Side-chain substitutions in a minibinder against a bacterial DUF1330 protein

A phenylalanine on one of the target's helices, with a tryptophan next to it and a leucine on the preceding loop, gave this site a hydrophobic centre. The target was a bacterial DUF1330 domain-containing protein, and its partner was a 65-residue minibinder with two helices. All structures and binding effects described here were computed, and none was measured.

Target sequence: MAAYLVAFVTAHGLDWFSAYQANVPPIVRKHGGRYLAVPKSIPNAVEILEGMASAPGAIVLFSFPSMPAIKAFLADPNYAPYRNARIAATESTFFAFENDDGASQFLGQ

Starting binder: NPVVIQRLFSKLMYQTFIIARLLQELLELAAAGEPNGPEAREKRRLLAAARARFDELLEESRRLQ

Co-folded model of the target and the binder:
Amino acid sequence: MAAYLVAFVTAHGLDWFSAYQANVPPIVRKHGGRYLAVPKSIPNAVEILEGMASAPGAIVLFSFPSMPAIKAFLADPNYAPYRNARIAATESTFFAFENDDGASQFLGQ
Amino acid sequence: NPVVIQRLFSKLMYQTFIIARLLQELLELAAAGEPNGPEAREKRRLLAAARARFDELLEESRRLQ
Repeated sequence: MAAYLVAFVTAHGLDWFSAYQANVPPIVRKHGGRYLAVPKSIPNAVEILEGMASAPGAIVLFSFPSMPAIKAFLADPNYAPYRNARIAATESTFFAFENDDGASQFLGQ
Repeated sequence: NPVVIQRLFSKLMYQTFIIARLLQELLELAAAGEPNGPEAREKRRLLAAARARFDELLEESRRLQ
């Protein structure tokens, strides 16, 4: 079974990001997470196709082994100072869900 | 300028993604017994380039602040 973390982030300032980038990816990896996708670094890389009035500034997709792994990452005391700095400097919305293990049966067809 | 800050953030996130993926791939090559082969050397070159680009973007961000 796998789980997915989807992060929508719009930054109001950048002072926090150097420390975040240096310290957070190893913590993601510690909990079995992988960076799956980000938008290309071009203008308008995130397109609204339906629904929302505005796009988030960035989207980041991760996979983790499980929903408990995602929750353990978010609750890791080593992440807390970087998590708090991000929350203070951004408008962030995080979503998570587990994969249905039956989906791999259909991908083989 | 919110537009400029968000553009710079998107560029920084892209480099973070590249760095994170290259580090993961280098760890996988080491675990497979190939820590210093041609593929690992190429990934190290790409990693150095991504880190350098990240540093350039950080310097640009400091000039805006």

The binder's first helix ran across the site, from the target loop bearing His12 and Leu14 to target Arg29 and Arg34, while the second helix lay against target residues between Leu14 and Gln21. Both chains had a Phe17, so the two need keeping apart. Each variant carried one substitution and was compared with the template, meaning the best design up to that point.

Variant 1. In the predictions, F17D appeared to compromise binding. Binder Phe17 had rested against target Tyr35, Leu36, Ala37 and Val38, whereas the aspartate variant could not be placed reliably on the target. A short, charged side chain was probably a poor replacement on this largely nonpolar stretch, since a carboxylate is costly to remove from water. The template was unchanged.

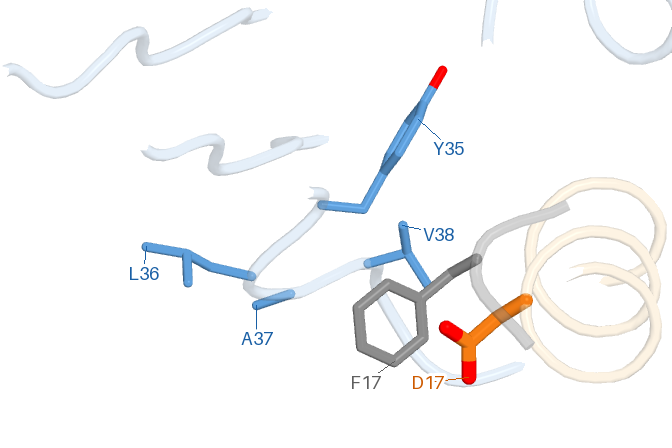
F17D beside target Tyr35, Leu36, Ala37 and Val38, with the old side chain in gray, the new one in orange and target residues in blue. Only one of the repeated predictions is pictured each time, with dashes for its possible hydrogen bonds; the text follows the consensus of the predictions, so the two can differ.

Variant 2. When I5Y was introduced into the template, predicted binding declined. Binder Ile5, near the start of the first helix, had lain against target His12 and Leu14. No dependable arrangement of the complex emerged with tyrosine, so it is only an inference that the longer, rigid side chain fitted this loop badly. Isoleucine was kept.

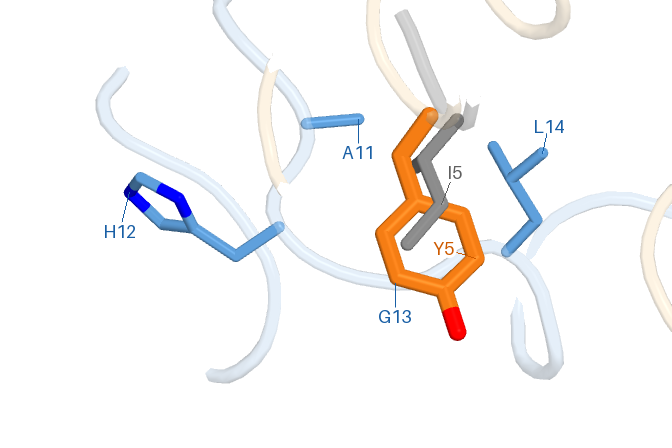
I5Y and the target segment from Ala11 to Leu14.

Variant 3. The S10N variant was predicted to bind more strongly than the template. Binder Ser10, in the first helix, had formed a hydrogen bond to the backbone of target Gly57. Asparagine preserved that bond and also reached target Ser41, suggesting that the longer polar side chain spanned the gap better. Nearby, binder Tyr14 moved from target Ser41 to Val38, and contacts with target Thr10 and Ala37 lapsed. S10N was carried forward.

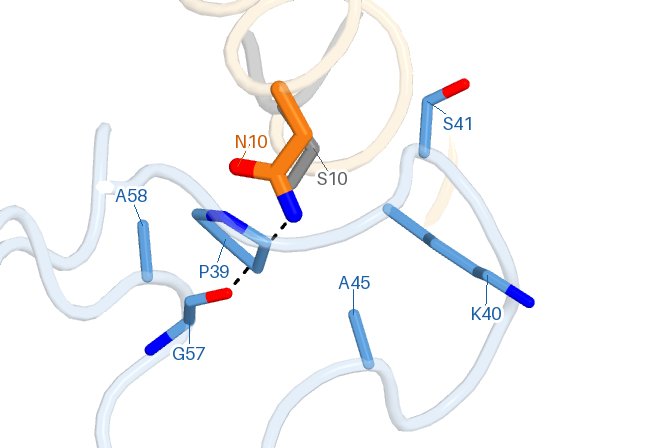
S10N among target Pro39, Lys40, Ser41, Gly57 and Ala58.

Variant 4. The computed result for K11N was a large loss of binding. Binder Lys11, in the first helix, had leaned on target Ser41, and asparagine kept the contact while adding a hydrogen bond. Binder Gln6 also gained contacts, but binder Asn10, Leu27 and Phe54 parted from target Ser41, Arg29 and Ser18, respectively. The binder may have shifted as a whole, at a cost the new hydrogen bonding could not repay. Lysine stayed.

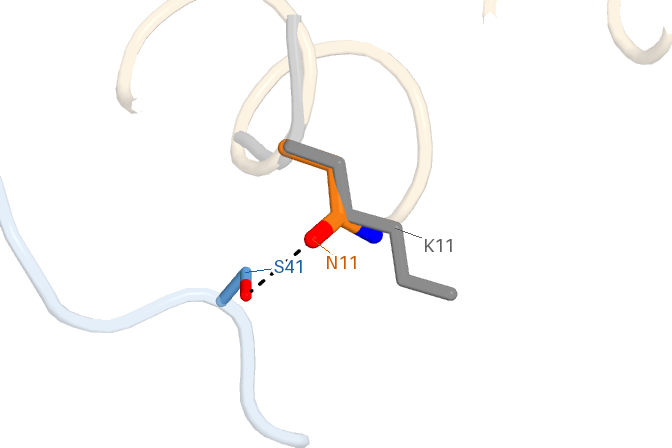
K11N next to target Ser41.

Variant 5. L27Q appeared inconsequential for predicted binding. Binder Leu27, late in the first helix, had sat against target Arg29, which glutamine only grazed. Elsewhere, binder Gln6 regained target Thr10. The leucine contact at this edge of the site seemed to contribute little, and the template remained as it was.

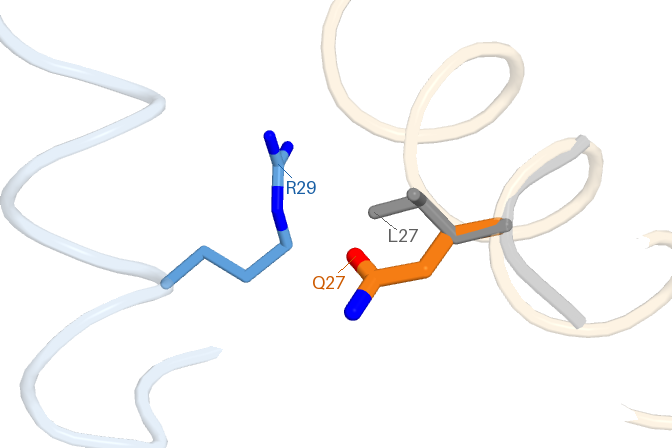
L27Q next to target Arg29.

Variant 6. According to the calculations, K11Q weakened binding. Glutamine touched target Ser41 as lysine had, although binder Tyr14 lost target Val38. Both amides tried here had now fallen short, the shorter one by more, so lysine's length or positive charge may have mattered. The contacts did not settle which, and Lys11 was retained.

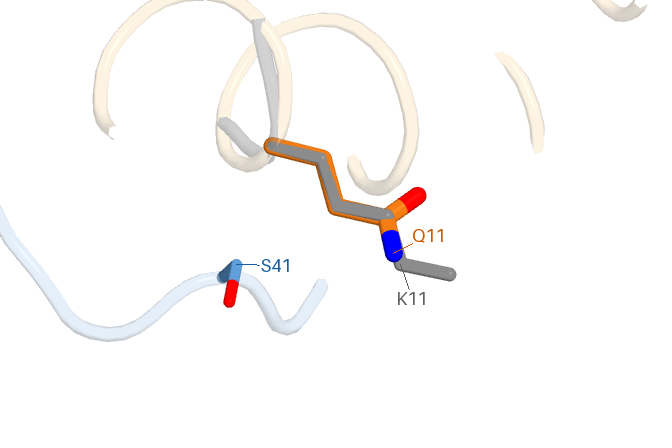
K11Q with target Ser41.

Variant 7. With L12I placed in the template, modelled binding fell sharply. Binder Leu12, in the first helix, had pressed against target Phe17, and isoleucine did too. However, binder Phe54 on the second helix lost its contact with that ring, even as binder Thr16 gained a hydrogen bond to target Gln21. Isoleucine branches closer to the backbone, which plausibly disturbed the hydrophobic cluster. The substitution was dropped.

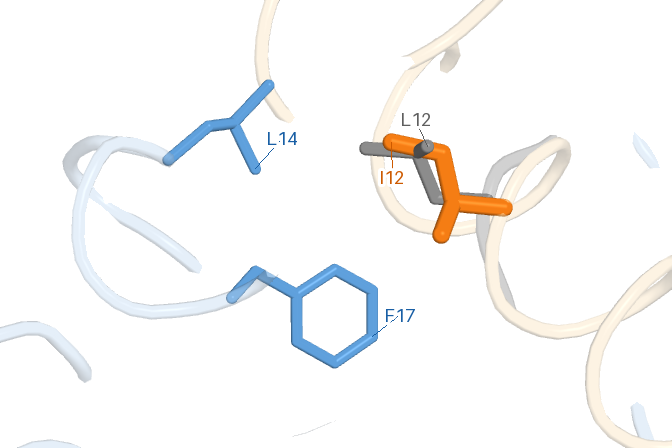
L12I beside target Leu14 and Phe17.

Variant 8. I5Y was evaluated again, now on the template containing Asn10, and this binder was predicted to bind far more weakly. Here binder Ile5 had nestled against target Ala11, His12 and Leu14. Tyrosine once more left the placement of the binder uncertain, consistent with a preference for a compact aliphatic residue in both backgrounds. Ile5 remained.

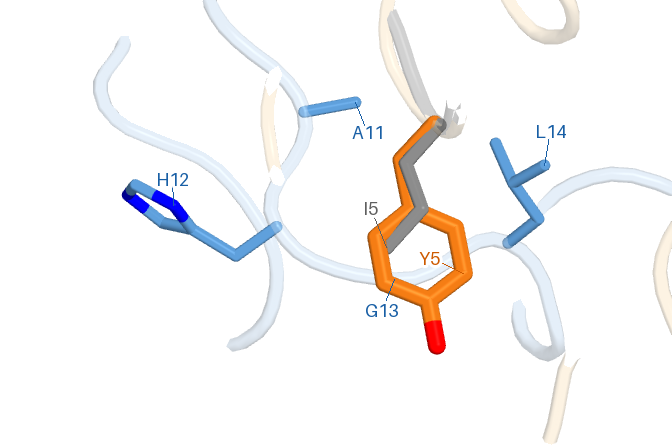
I5Y with target Ala11, His12, Gly13 and Leu14.

Variant 9. The prediction for S61L was a loss of binding. Binder Ser61, near the end of the second helix, had touched target Leu14. Leucine touched it as well, but binder Leu8 no longer did. The larger residue may simply have displaced a neighbour that already covered this hydrophobic surface, and serine was kept.

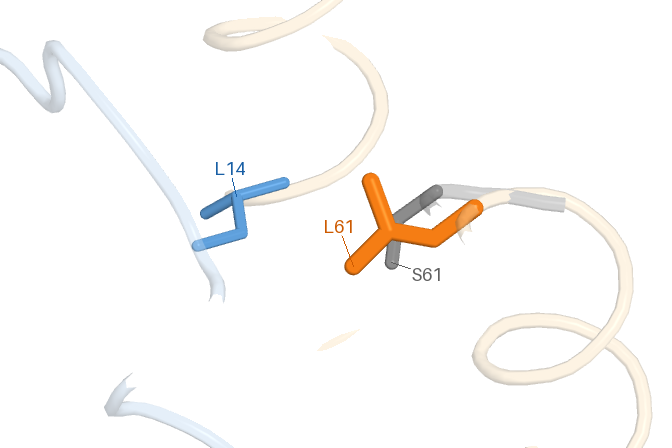
S61L beside target Leu14.

Variant 10. N10G appeared detrimental to computed binding. Binder Asn10 had contacted target Ser41 and bonded to the backbone of Gly57, while glycine made no lasting contact. Neighbouring binder residues returned to their starting contacts, which did not make up the difference. The missing polar side chain was the likely cause, perhaps together with glycine's tendency to destabilise helices. Asn10 stayed.

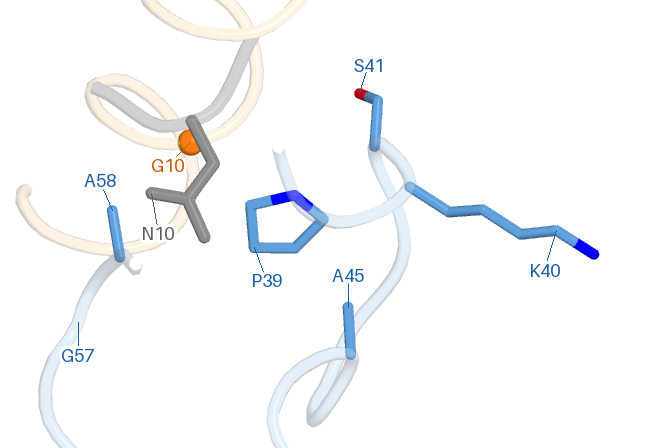
N10G among target Pro39, Lys40, Ser41, Gly57 and Ala58.

Variant 11. In the modelling, Q6N appeared to boost binding. Binder Gln6, early in the first helix, had hydrogen-bonded to the backbone of target Ala11 and touched Gly57. Asparagine did the same and also settled against target Thr10 and Ala11. Binder Asn10 switched its backbone hydrogen bond from target Gly57 to Lys40, and binder Tyr14 met target Lys40 and Ser41, while binder Asn10 and Lys11 left that serine. The shorter amide may have seated the helix more snugly. Q6N joined S10N in the template.

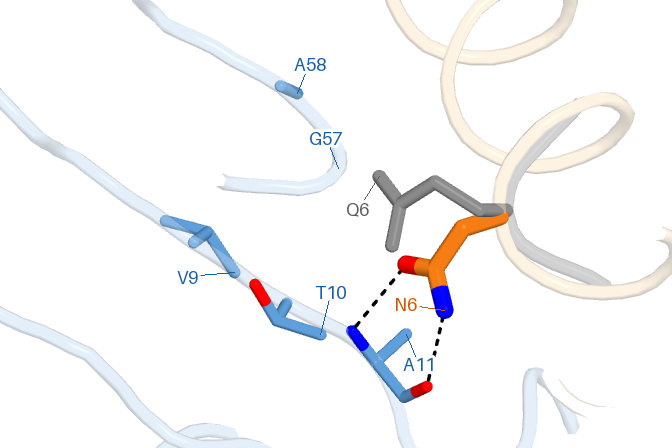
Q6N with target Val9, Thr10, Ala11, Gly57 and Ala58.

Variant 12. When L12W was introduced, predicted binding dropped steeply. Tryptophan kept leucine's contact with target Phe17 and added target Leu14, but binder Tyr14 lost target Lys40 and binder Gln65 lost target Gly13. The bulky indole probably pushed other parts of the interface out of position. Leu12 was retained.

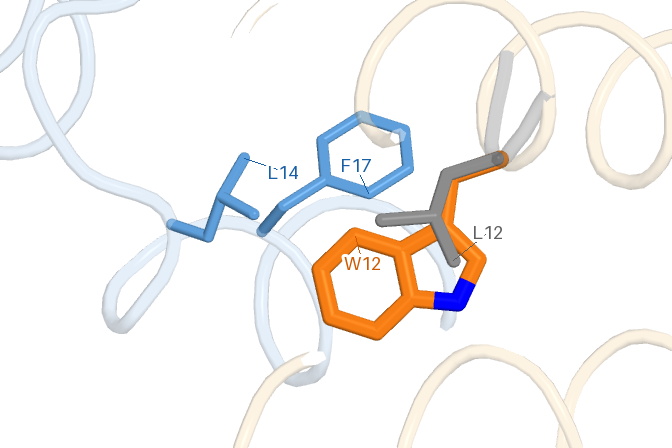
L12W beside target Leu14 and Phe17.

Variant 13. The F17L variant was expected to bind more weakly than the template. Leucine still met target Tyr35, Ala37 and Val38 but missed Leu36, which binder Phe17 had reached. Other binder residues gained contacts around target Val38 and Pro39, while binder Ile5 lost target His12. Hydrophobicity alone seemed insufficient here, with the broad ring covering the strand better. Phenylalanine stayed.

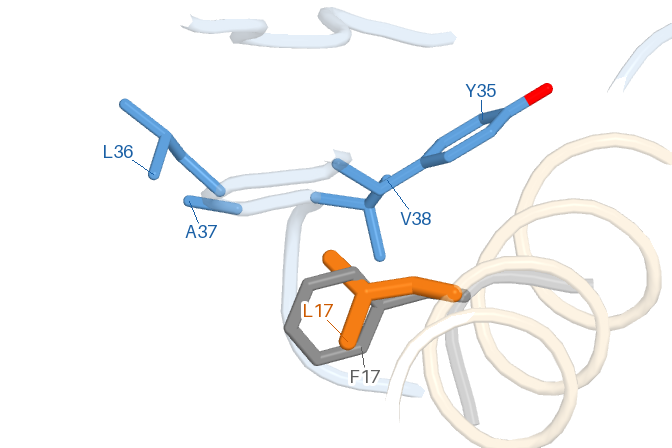
F17L against target Tyr35, Leu36, Ala37 and Val38.

Variant 14. The computed result for R21V was essentially no change in binding. Binder Arg21, in the first helix, had held its positive charge near target Arg34. Valine removed that pairing and only brushed target Tyr35. Either the repulsion had been mild or its relief was offset by valine's lower helix propensity. The substitution was not adopted.

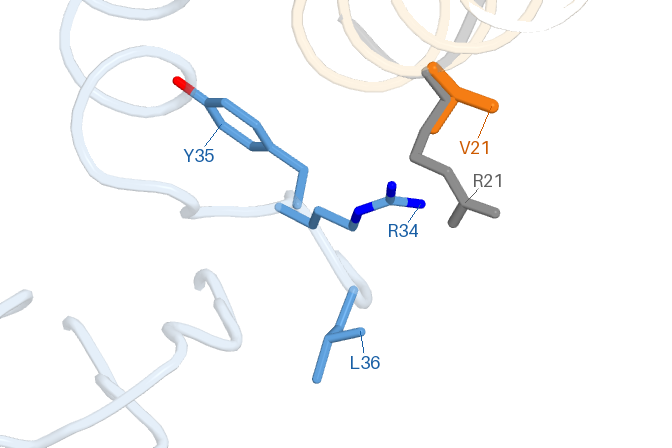
R21V near target Arg34, Tyr35 and Leu36.

Variant 15. N6V appeared highly detrimental to predicted binding. Valine kept the contact with target Gly57, but gave up binder Asn6's fit against target Thr10 and Ala11 and its hydrogen bond to the Ala11 backbone. Binder Asn10 swung back from target Lys40 to Gly57, and binder Tyr14 left target Lys40 and Ser41. An amide at position 6 probably anchored the helix as a nonpolar group could not, and Asn6 was kept.

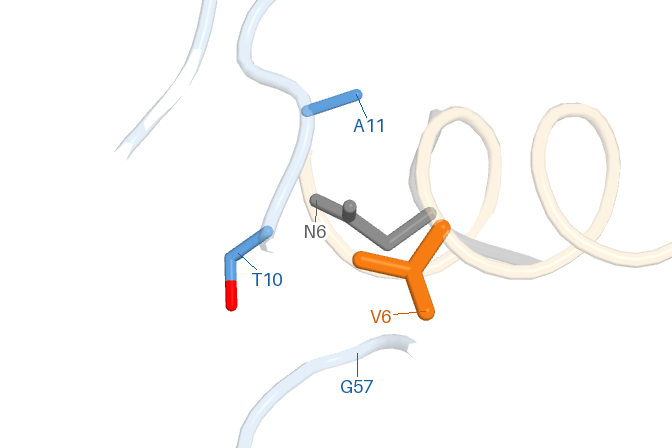
N6V with target Thr10, Ala11 and Gly57.

Variant 16. By the calculations, L12R severely compromised binding. Binder Leu12 had rested on target Phe17, and the arginine variant yielded no trustworthy model of the complex. A long, charged side chain presumably suited this hydrophobic spot poorly. Alongside the isoleucine and tryptophan results, this suggested that both shape and chemistry counted. The template did not change.

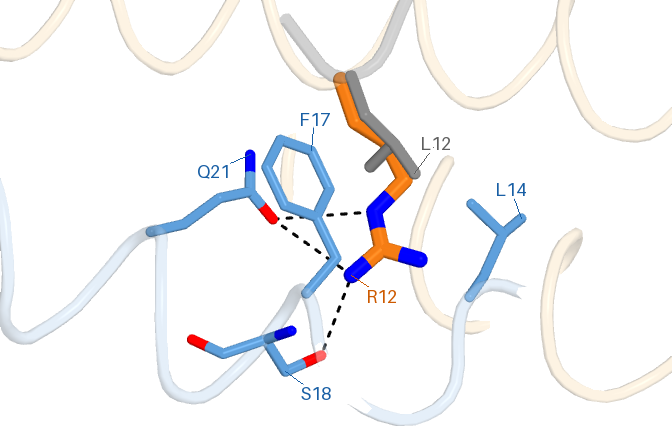
L12R among target Leu14, Phe17, Ser18 and Gln21.

Variant 17. When L23E was introduced into the template, predicted binding improved. Binder Leu23, in the first helix, had made no persistent contact with the target, whereas glutamate formed a salt bridge with target Arg29. The gain most likely came from pairing opposite charges at the rim without giving up an existing contact. L23E was carried forward.

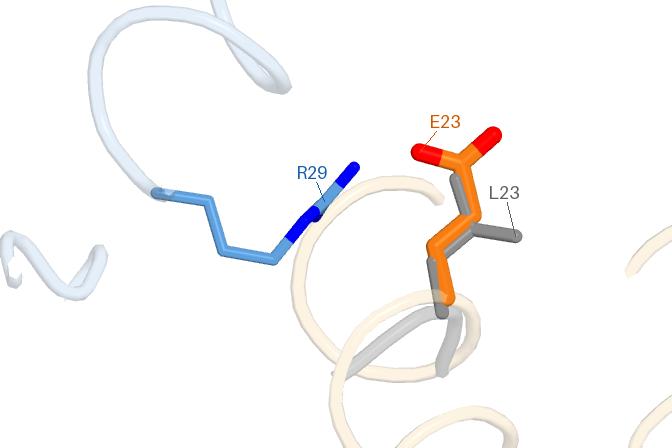
L23E next to target Arg29.

The best design overall combined Q6N, S10N and L23E. It ranked far above the starting binder in predicted binding, and its interface was modelled with confidence.

Final binder: NPVVINRLFNKLMYQTFIIARLEQELLELAAAGEPNGPEAREKRRLLAAARARFDELLEESRRLQ

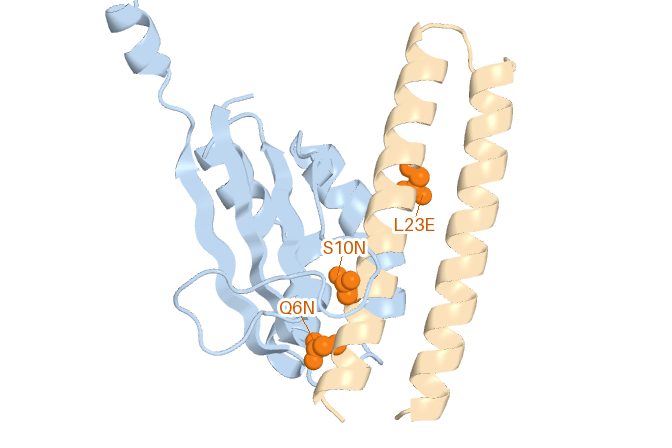
The whole final complex, with the target in pale blue, the binder in pale orange and the side chains that differ from the start as orange spheres.

For this target, the predictions favored a closely fitted hydrophobic face on the binder: a compact Ile5 against the target's His12 loop, Leu12 against target Phe17, and an aromatic binder Phe17 across target Tyr35 to Val38. Binder Phe9, Met13 and Phe54 also surrounded the target's phenylalanine, though they were never varied. Beside this core, the predictions preferred asparagines at binder positions 6 and 10, bonding to the backbone of target Ala11 and Lys40, along with lysine at 11, a small serine at 61 and glutamate at 23 opposite target Arg29. Binder positions 21 and 27 tolerated the substitutions tried. The changes to avoid were charge in the hydrophobic core, extra bulk at 5, 12 or 61, branching near the backbone at 12, amides at 11, loss of the ring at 17, and loss of side-chain hydrogen bonding at 6 or 10.